The target was a protein from Wollemia nobilis, encoded by transcript Ref_Wollemi_Transcript_18630_628: MADEKQQQSQLNVGRNEQQSEMSEEQRKKLFNVNTAPLRTWPEVVGMSAEDAKNKIQSENPDLTVVIIPEHSIVTLEYNRNRVRLFVDSNCRVTKTPMIG

The starting design was a 90-residue minibinder: SNYLELLAVDENGIVISVTVDAKLLTKEVIKEMIKIIKEEKEKNKMKKGQVNIIFKYNGKPFMAFTMEQVEKMSDEEFIKVVEEAVKKAQ

Predicted starting complex, target first:
């Protein structure tokens, strides 16, 4: 649990770019950095869960689509390989799906 | 191998992911991971909503902060919190 409150001055290390002690070559050897758009599917709202799932997986077959009743409580974890489909009692998508 | 991942997520924009082998974790590595996220945030002009940073160990989230919280913490306190949490997550 990170909290708080704390001293802003120590975080300035990330701002001291002119005095970085780590070279670009070292950084590339130690870290894997990936930056990507957060994909959402507003176009499937109102579709049946089956049709929405098929469309999402046709675009990216590696995604796990999880169908969830709209009022269910879900965890806040982020999963880059998952799309949650929130559906009503007729199994129609009620919220814009997103990777997460 | 075991790995630590930091994810910066802009709810309607982009996701930045930085991973490192857990055996290589030091104070300096943790500082650099945050620096990388801040640089990528600026490079990509992440502009909507609050940016949240999620910490994962071997794919399992164990801790999360807003970017505002990270910027308000001292490096010493932040690194201590991360190190303790990673130890528990292992």
């Amino acid at each position: 649990m990170a909290d708080e409150k704390q001293q802003q001055s120590q975080l300035n290390v990330g701002r001291n770019e002119q005095q970085s002690e780590m070279s670009e070559e070292q950084r590339k050897k130690l870290f894997n950095v990936n930056t990507a758009p957060l994909r959402t599917w507003p176009e499937v709202v109102g579709m049946s869960a089956e049709d929405a799932k098929n469309k999402i997986q046709s675009e990216n077959p590696d995604l796990t689509v999880v169908i969830i009743p709209e009022h269910s409580i879900v965890t806040l974890e982020y999963n880059r390989n998952r799309v949650r489909l929130f559906v009503d009692s007729n199994c129609r998508v009620t919220k814009t799906p997103m990777i997460g | 191998s075991n790995y630590l991942e930091l994810l910066a997520v802009d709810e309607n924009g982009i996701v930045i992911s930085v991973t490192v082998d857990a055996k290589l974790l030091t104070k300096e590595v943790i500082k650099e991971m945050i620096k990388i996220i801040k640089e990528e945030k600026e490079k990509n002009k992440m502009k909507k909503g609050q940016v949240n940073i999620i910490f994962k160990y071997n794919g399992k989230p164990f801790m999360a902060f807003t970017m505002e919280q990270v910027e308000k913490m001292s490096d010493e306190e932040f690194i201590k919190v991360v190190e303790e949490a990673v130890k528990k997550a292992q």

The site centred on a target strand running from N32 to P37, with which the binder's second strand paired backbone to backbone. At one end, binder V18, V20 and the first helix surrounded target F31, while binder E32 and E39 formed salt bridges with target R27. On another side, binder L7 and V15 rested against target Y78, and binder E5 paired with target R80. All complexes here were modelled, and the binding outcomes drawn from them are predictions, not measurements. Residues belong to the binder unless marked as the target's.

Round 1 made the edits L6N, K38L, P61A and F65I. With these, the modelled binder may well have bound just as before. Only P61 had been in steady contact with the target, at E77, and alanine gave that up. The pose shifted, bringing L24 against target L30 but separating L7 and K56 from target Y78. Gains and losses perhaps cancelled, and the starting design remained the current lead.

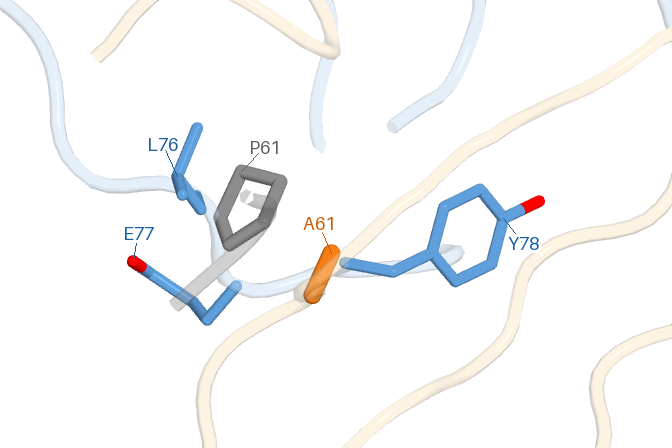
P61A near target L76, E77 and Y78, with the old binder laid onto the new pose, the old side chain gray, the new one orange and target residues blue. These views use one predicted model apiece and draw its polar contacts as dashes; the text counts only contacts that most of the models share.

Round 2 combined N12K, V15S, G59D and P61A. This variant was predicted to be a much stronger binder than the current lead. In a shifted pose, A61 formed a backbone hydrogen bond with target Y78, and Q50 reached target L76. Alanine has the backbone NH that proline lacks, which may have helped, although P61A had made no such bond in round 1. S15 kept the strand pairing and traded valine's contact with target Y78 for a hydrogen bond to the backbone of target A36. K12 only grazed target T40, and D59 had no steady partner. No edit could be credited alone, and all four were carried forward as the current lead.

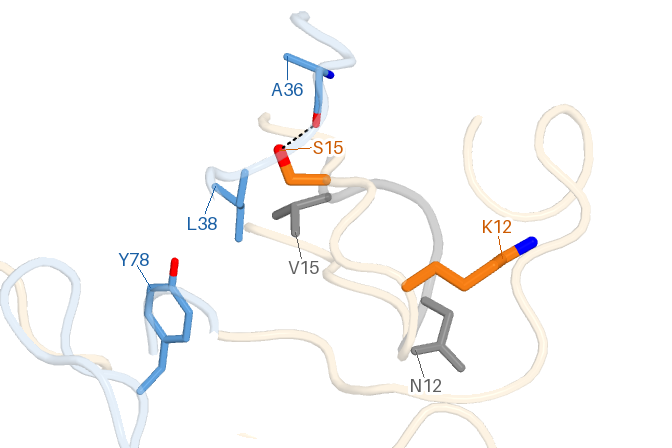
V15S and N12K, shown with target A36, L38 and Y78.

Round 3 tried E5P, I16V, E28A and E39L. Introducing them was predicted to lower binding sharply, and the complex could not be modelled reliably. E5 and E39 had formed salt bridges with target R80 and R27, which neither proline nor leucine can do. Proline also fits poorly in a strand, and valine offered less surface where I16 had met target T35. Any of these could have contributed.

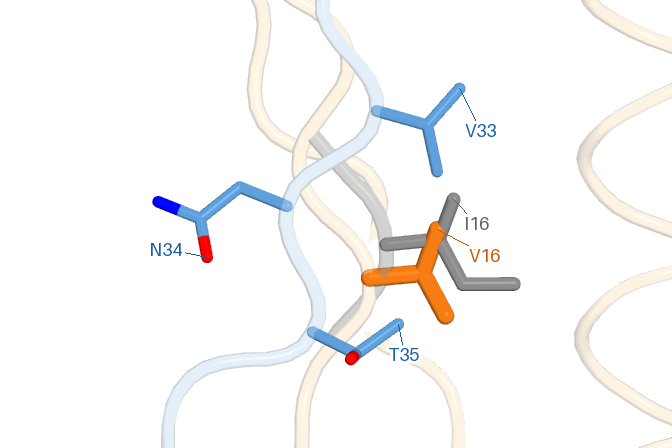
I16V beside target V33, N34 and T35.

Round 4 paired S15V with S17R. Predicted affinity fell steeply relative to the current lead, and no dependable binding mode emerged. Both positions lay in the pairing strand, opposite target A36 and N34. Since the starting design had accommodated V15, the likelier culprit was the long, charged arginine, which may have crowded the site or repelled target R80.

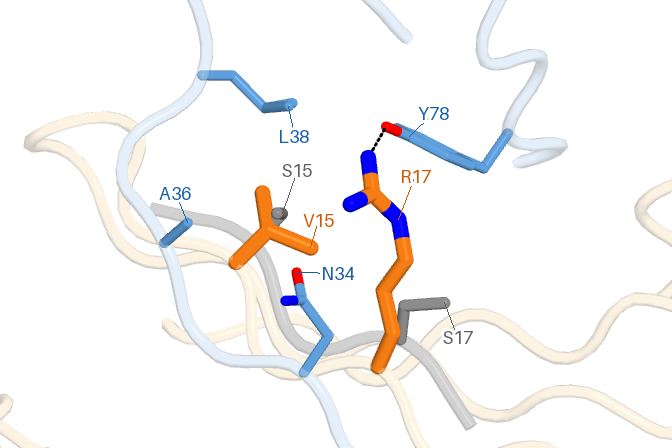
S15V and S17R with target N34, A36, L38 and Y78.

Round 5 tested L7E and D59E. With them, the design likely ranked far below the current lead in predicted binding. E7 kept leucine's contact with target Y78, added a hydrogen bond to it and formed a salt bridge with target R80, while E59 brushed the same loop. However, S15 lost its extra bond to target A36, and Q50 no longer rested on target L76. The new polar contacts may not have repaid the cost of placing a charge where leucine had been.

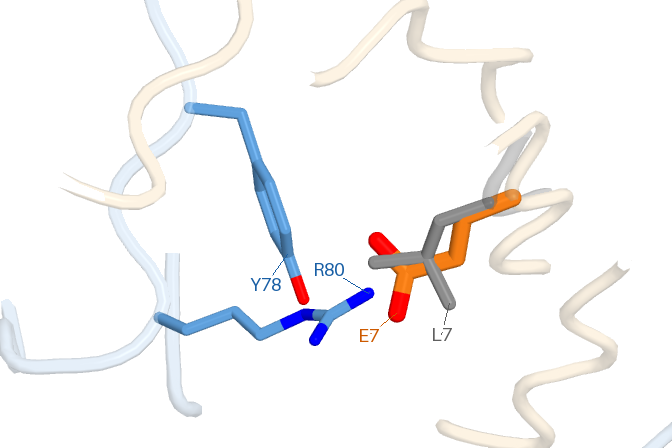
L7E next to target Y78 and R80.

Round 6 made E5L and E11R. The variant probably bound far worse, by prediction, and its placement on the target was uncertain. Leucine could not replace E5's salt bridge to target R80. E11 had only skimmed target M98, but arginine reversed its charge in the neighbourhood of target K95. Both edits plausibly made the binder a poorer match for the target's positive residues.

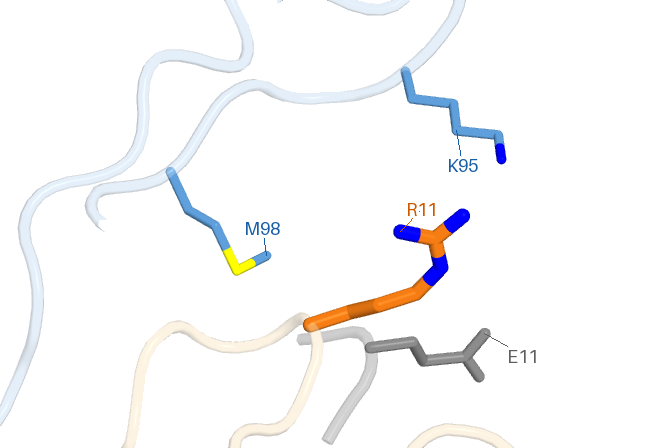
E11R in the vicinity of target K95 and M98.

Round 7 brought in I14G, S17T, Q50I and K60E. With these, the modelled binder may well have held the target as tightly as the current lead did. T17 preserved the backbone bond to target N34, as suits a residue comfortable in strands. I50 still lay against target L76, though without glutamine's hydrogen bond. G14 gave up target P37, E60 lost lysine's salt bridge to target E77, and S15 let go of target A36. A new salt bridge from D59 to target R80 may have partly compensated. The edits were not kept.

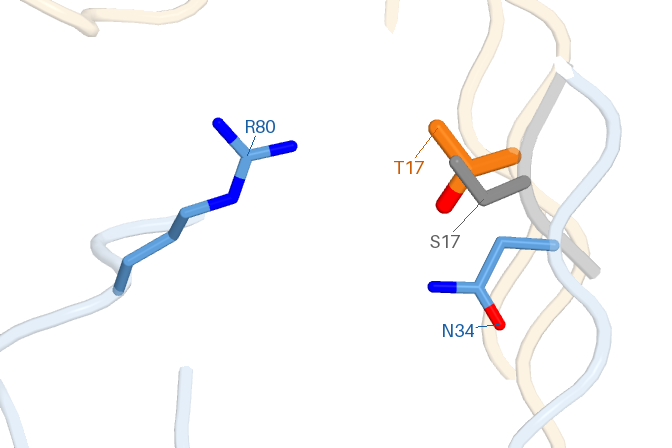
S17T with target N34 and R80.

Round 8 joined S15E to I36Y. As a variant of the current lead, this was predicted to be a much weaker binder, with no trustworthy docked structure. Glutamate put a charge where serine had nestled against target A36 and L38. Tyrosine put a large ring where I36 had fitted among target R27, F31 and V33. Either could have disrupted a closely fitted surface.

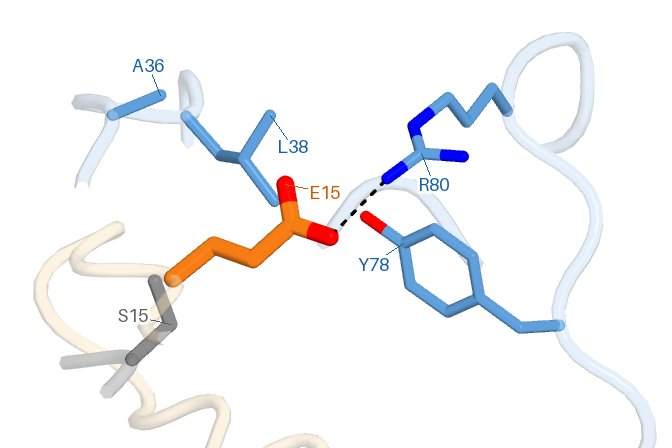
S15E among target A36, L38, Y78 and R80.

Round 9 tried E11I, S15L, E32S and N52Q. Introducing them was expected to reduce binding greatly. L15 retained the strand pairing and the contact with target L38, but not serine's additional hydrogen bond. S32 still touched target F31, yet lost target M22 and the salt bridge to target R27, presumably being too short and uncharged. Q52 lost asparagine's contact with target Y78, and Q50 came away from target L76. I11 added only glancing contacts, so the interface was thinned in several places at once.

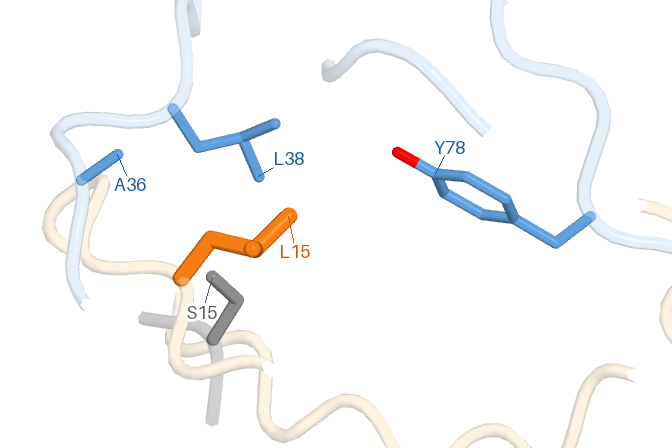
S15L with target A36, L38 and Y78.

Round 10 combined L7R, V9A, E32R and A61G. Computed affinity dropped far below that of the current lead, and the model did not settle on a credible complex. R32 put a positive charge where glutamate had paired with target R27, and R7 put another near target R80, so repulsion was a plausible cause. Alanine also shortened V9, which had touched target L38, and glycine may have loosened the loop bonded to target Y78.

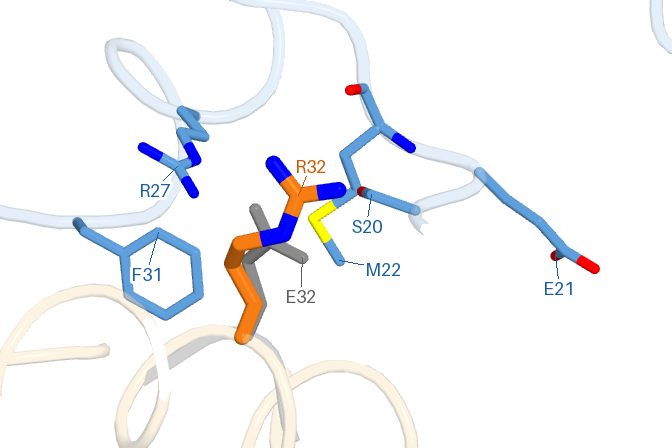
E32R near target M22, R27 and F31, with the variant laid onto the earlier design's pose.

Round 11 made D10N and I16V. With these edits, the design likely ranked well below the current lead, with far weaker predicted binding. V16 still met target T35, N10 lost only a faint contact with target M98, and I14 slipped off target P37. These small differences did not explain so large a drop.

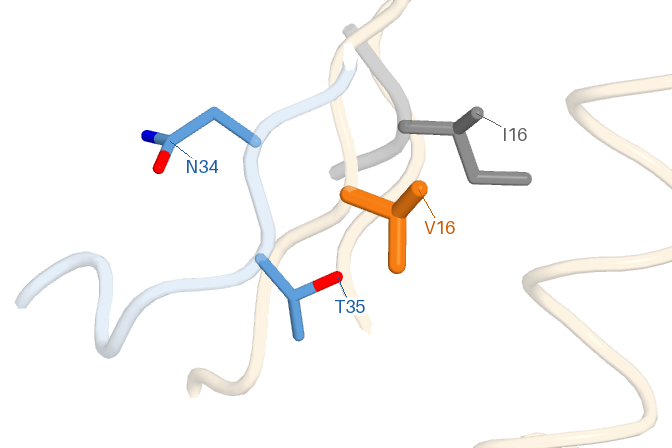
I16V alongside target N34 and T35.

Round 12 tested I14Y, E28D, I36M and A64P. The variant probably bound worse, according to the prediction. Y14 merely brushed target P37, against which isoleucine had sat firmly. M36 kept target R27 and F31 but lost target V33, which I16 picked up. D28 made no steady contact, and P64 stayed against target L76. The branched isoleucines may have suited their places better than the replacements did.

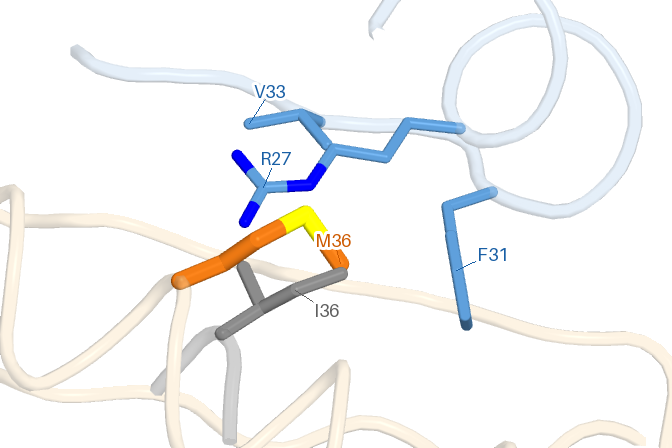
I36M facing target R27, F31 and V33.

Round 13 paired S15Y with I36W. With them, the binder may well have bound far less avidly, as the prediction gave no reliable arrangement of the two chains. As in round 8, both the strand position by target L38 and the helix position over target F31 and V33 had been enlarged. The rings may have been too bulky for the surfaces to close, though their effects could not be separated.

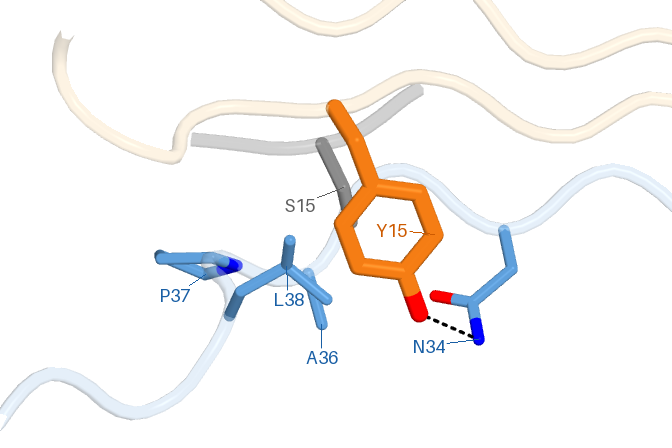
S15Y with target N34, A36, P37 and L38.

Round 14 brought in E11R, S15M, V18K and A64F. This was predicted to be a far weaker binder than the current lead, and its position on the target was unresolved. V18 had lain against target F31 and V33, a hydrophobic patch ill suited to lysine's charge. M15 and F64 added bulk where small residues had met target L38 and L76, and R11 repeated the charge reversal of round 6. Each was a possible cause.

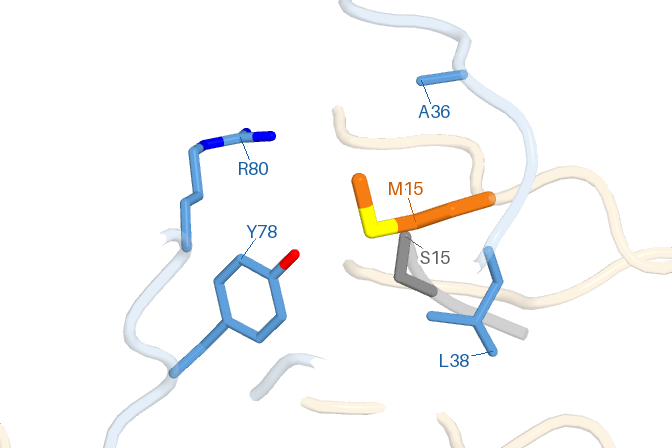
S15M near target A36, L38, Y78 and R80.

Round 15 tried L7P, I14Q, Q50I and D59G. Introducing them was predicted to lower binding severely, leaving no convincing model of the complex. Round 7 had tolerated both Q50I and the loss of I14's contact with target P37, albeit alongside other edits. Suspicion therefore fell more on proline, which could distort the first strand and remove L7's support for target Y78, or on the more flexible loop with G59.

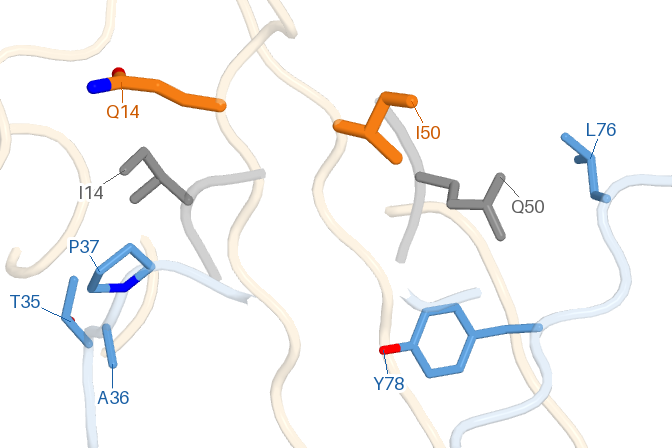
Q50I and I14Q with target T35, A36, P37, L76 and Y78, the variant laid onto the earlier design's pose.

Round 16 made S15V and Q50T. Predicted affinity rose greatly, taking the current lead as reference. V15 and T50 kept their contacts with target L38 and L76, and the strand pairing held, although the extra hydrogen bonds of serine and glutamine were gone, as was V9's contact with target L38. N52 gained a bond to the backbone of target Y78, and D59 settled against target R80 and N81. Valine and threonine both favor strands, and the shorter residue at 50 may have let this target loop sit closer. Neither edit was tested alone, and both were carried into the new current lead.

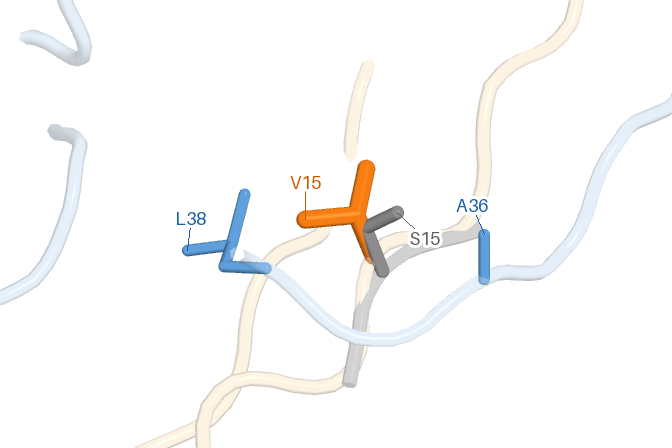
S15V beside target A36 and L38.

Round 17 combined L7I, V20I, V29L and Y57K. With them, the design likely ranked below the current lead in predicted binding. I20 and L29 both kept target F31 and additionally reached target L30. I7 stayed against target Y78, joined by V9, while K57, like the tyrosine before it, had no steady partner. T66 lost target L76, but otherwise the contacts offered little explanation. Extra hydrophobic contact did not guarantee a gain.

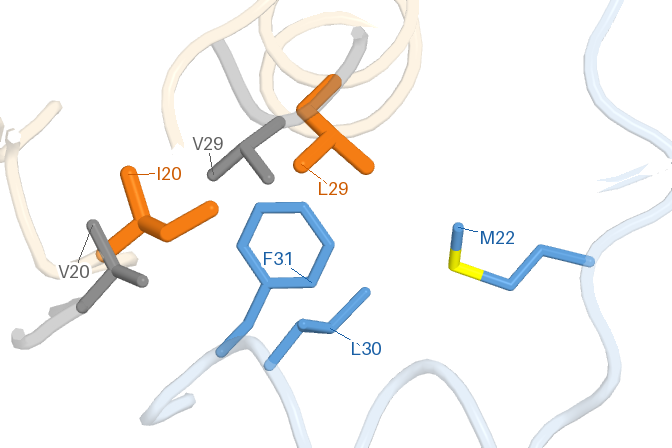
V29L and V20I with target M22, L30 and F31.

Round 18 tested E28I, K35R, I54V and K60R. The variant probably bound much worse, going by the model. R35 brought its positive charge close to target R27, which lysine had only brushed, and R60 lost lysine's contact with target E77. I28 and V54 made only marginal contacts. Repulsion at the helix and a looser fit at the loop may both have counted.

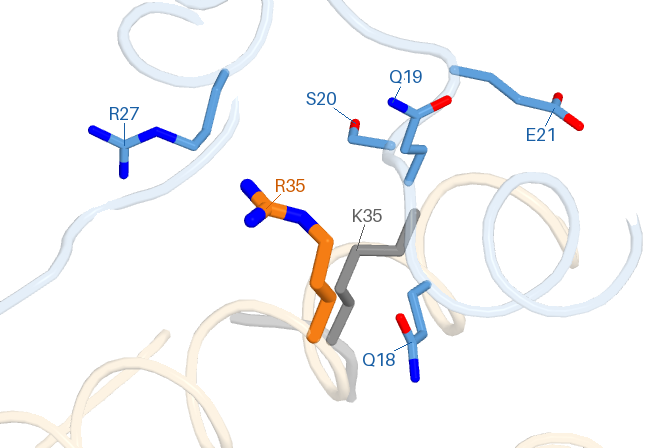
K35R near target Q19, S20, E21 and R27.

Round 19 made E5D, L7Q, E28D and I36F. With these, the modelled binder may well have bound far less avidly, and it could not be placed with any certainty. Aspartate kept E5's charge but might not have reached target R80. Glutamine put a polar group where L7 had met target Y78, and phenylalanine again placed a ring in I36's spot against target R27, F31 and V33.

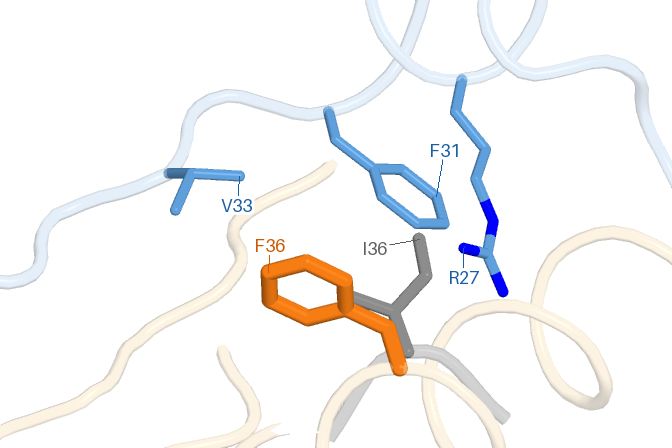
I36F with target R27, F31 and V33.

The best design was that of round 16. It differed from the start by N12K, Q50T, G59D and P61A, had a confidently modelled interface and was predicted to bind far better.

Final sequence: SNYLELLAVDEKGIVISVTVDAKLLTKEVIKEMIKIIKEEKEKNKMKKGTVNIIFKYNDKAFMAFTMEQVEKMSDEEFIKVVEEAVKKAQ

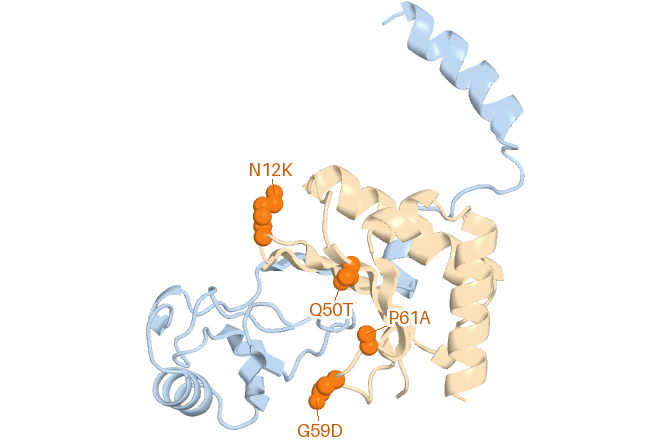
The whole final complex, with the target pale blue, the binder pale orange and the side chains that differ from the start as orange spheres.

For this target, the predictions favor an intact pairing strand, with G13, V15, S17 and T19 bonded to the backbone of target L38, A36, N34 and N32. Compact side chains suited it: valine or serine at 15, and serine or threonine at 17. Around target F31 and V33, the models favor aliphatic residues of the original size, notably V18, V20, V29 and I36, supported by M33. They also favor glutamates at 32 and 39 for target R27 and at 5 for target R80, with leucine at 7 against target Y78.

The predicted gains coincided with a closer fit to the target loop from L76 to N81. There the models favor the short polar T50 and N52, the small A61 and A64, and D59 and K60 beside target R80 and E77, with backbone hydrogen bonds anchoring the two chains.

The predictions disfavor large residues at 15, aromatic rings at 36, a charge at 7 or 18, proline in the first strand and arginine near target R27 or R80. Every round changed several positions together, so these preferences are inferences from combinations of edits.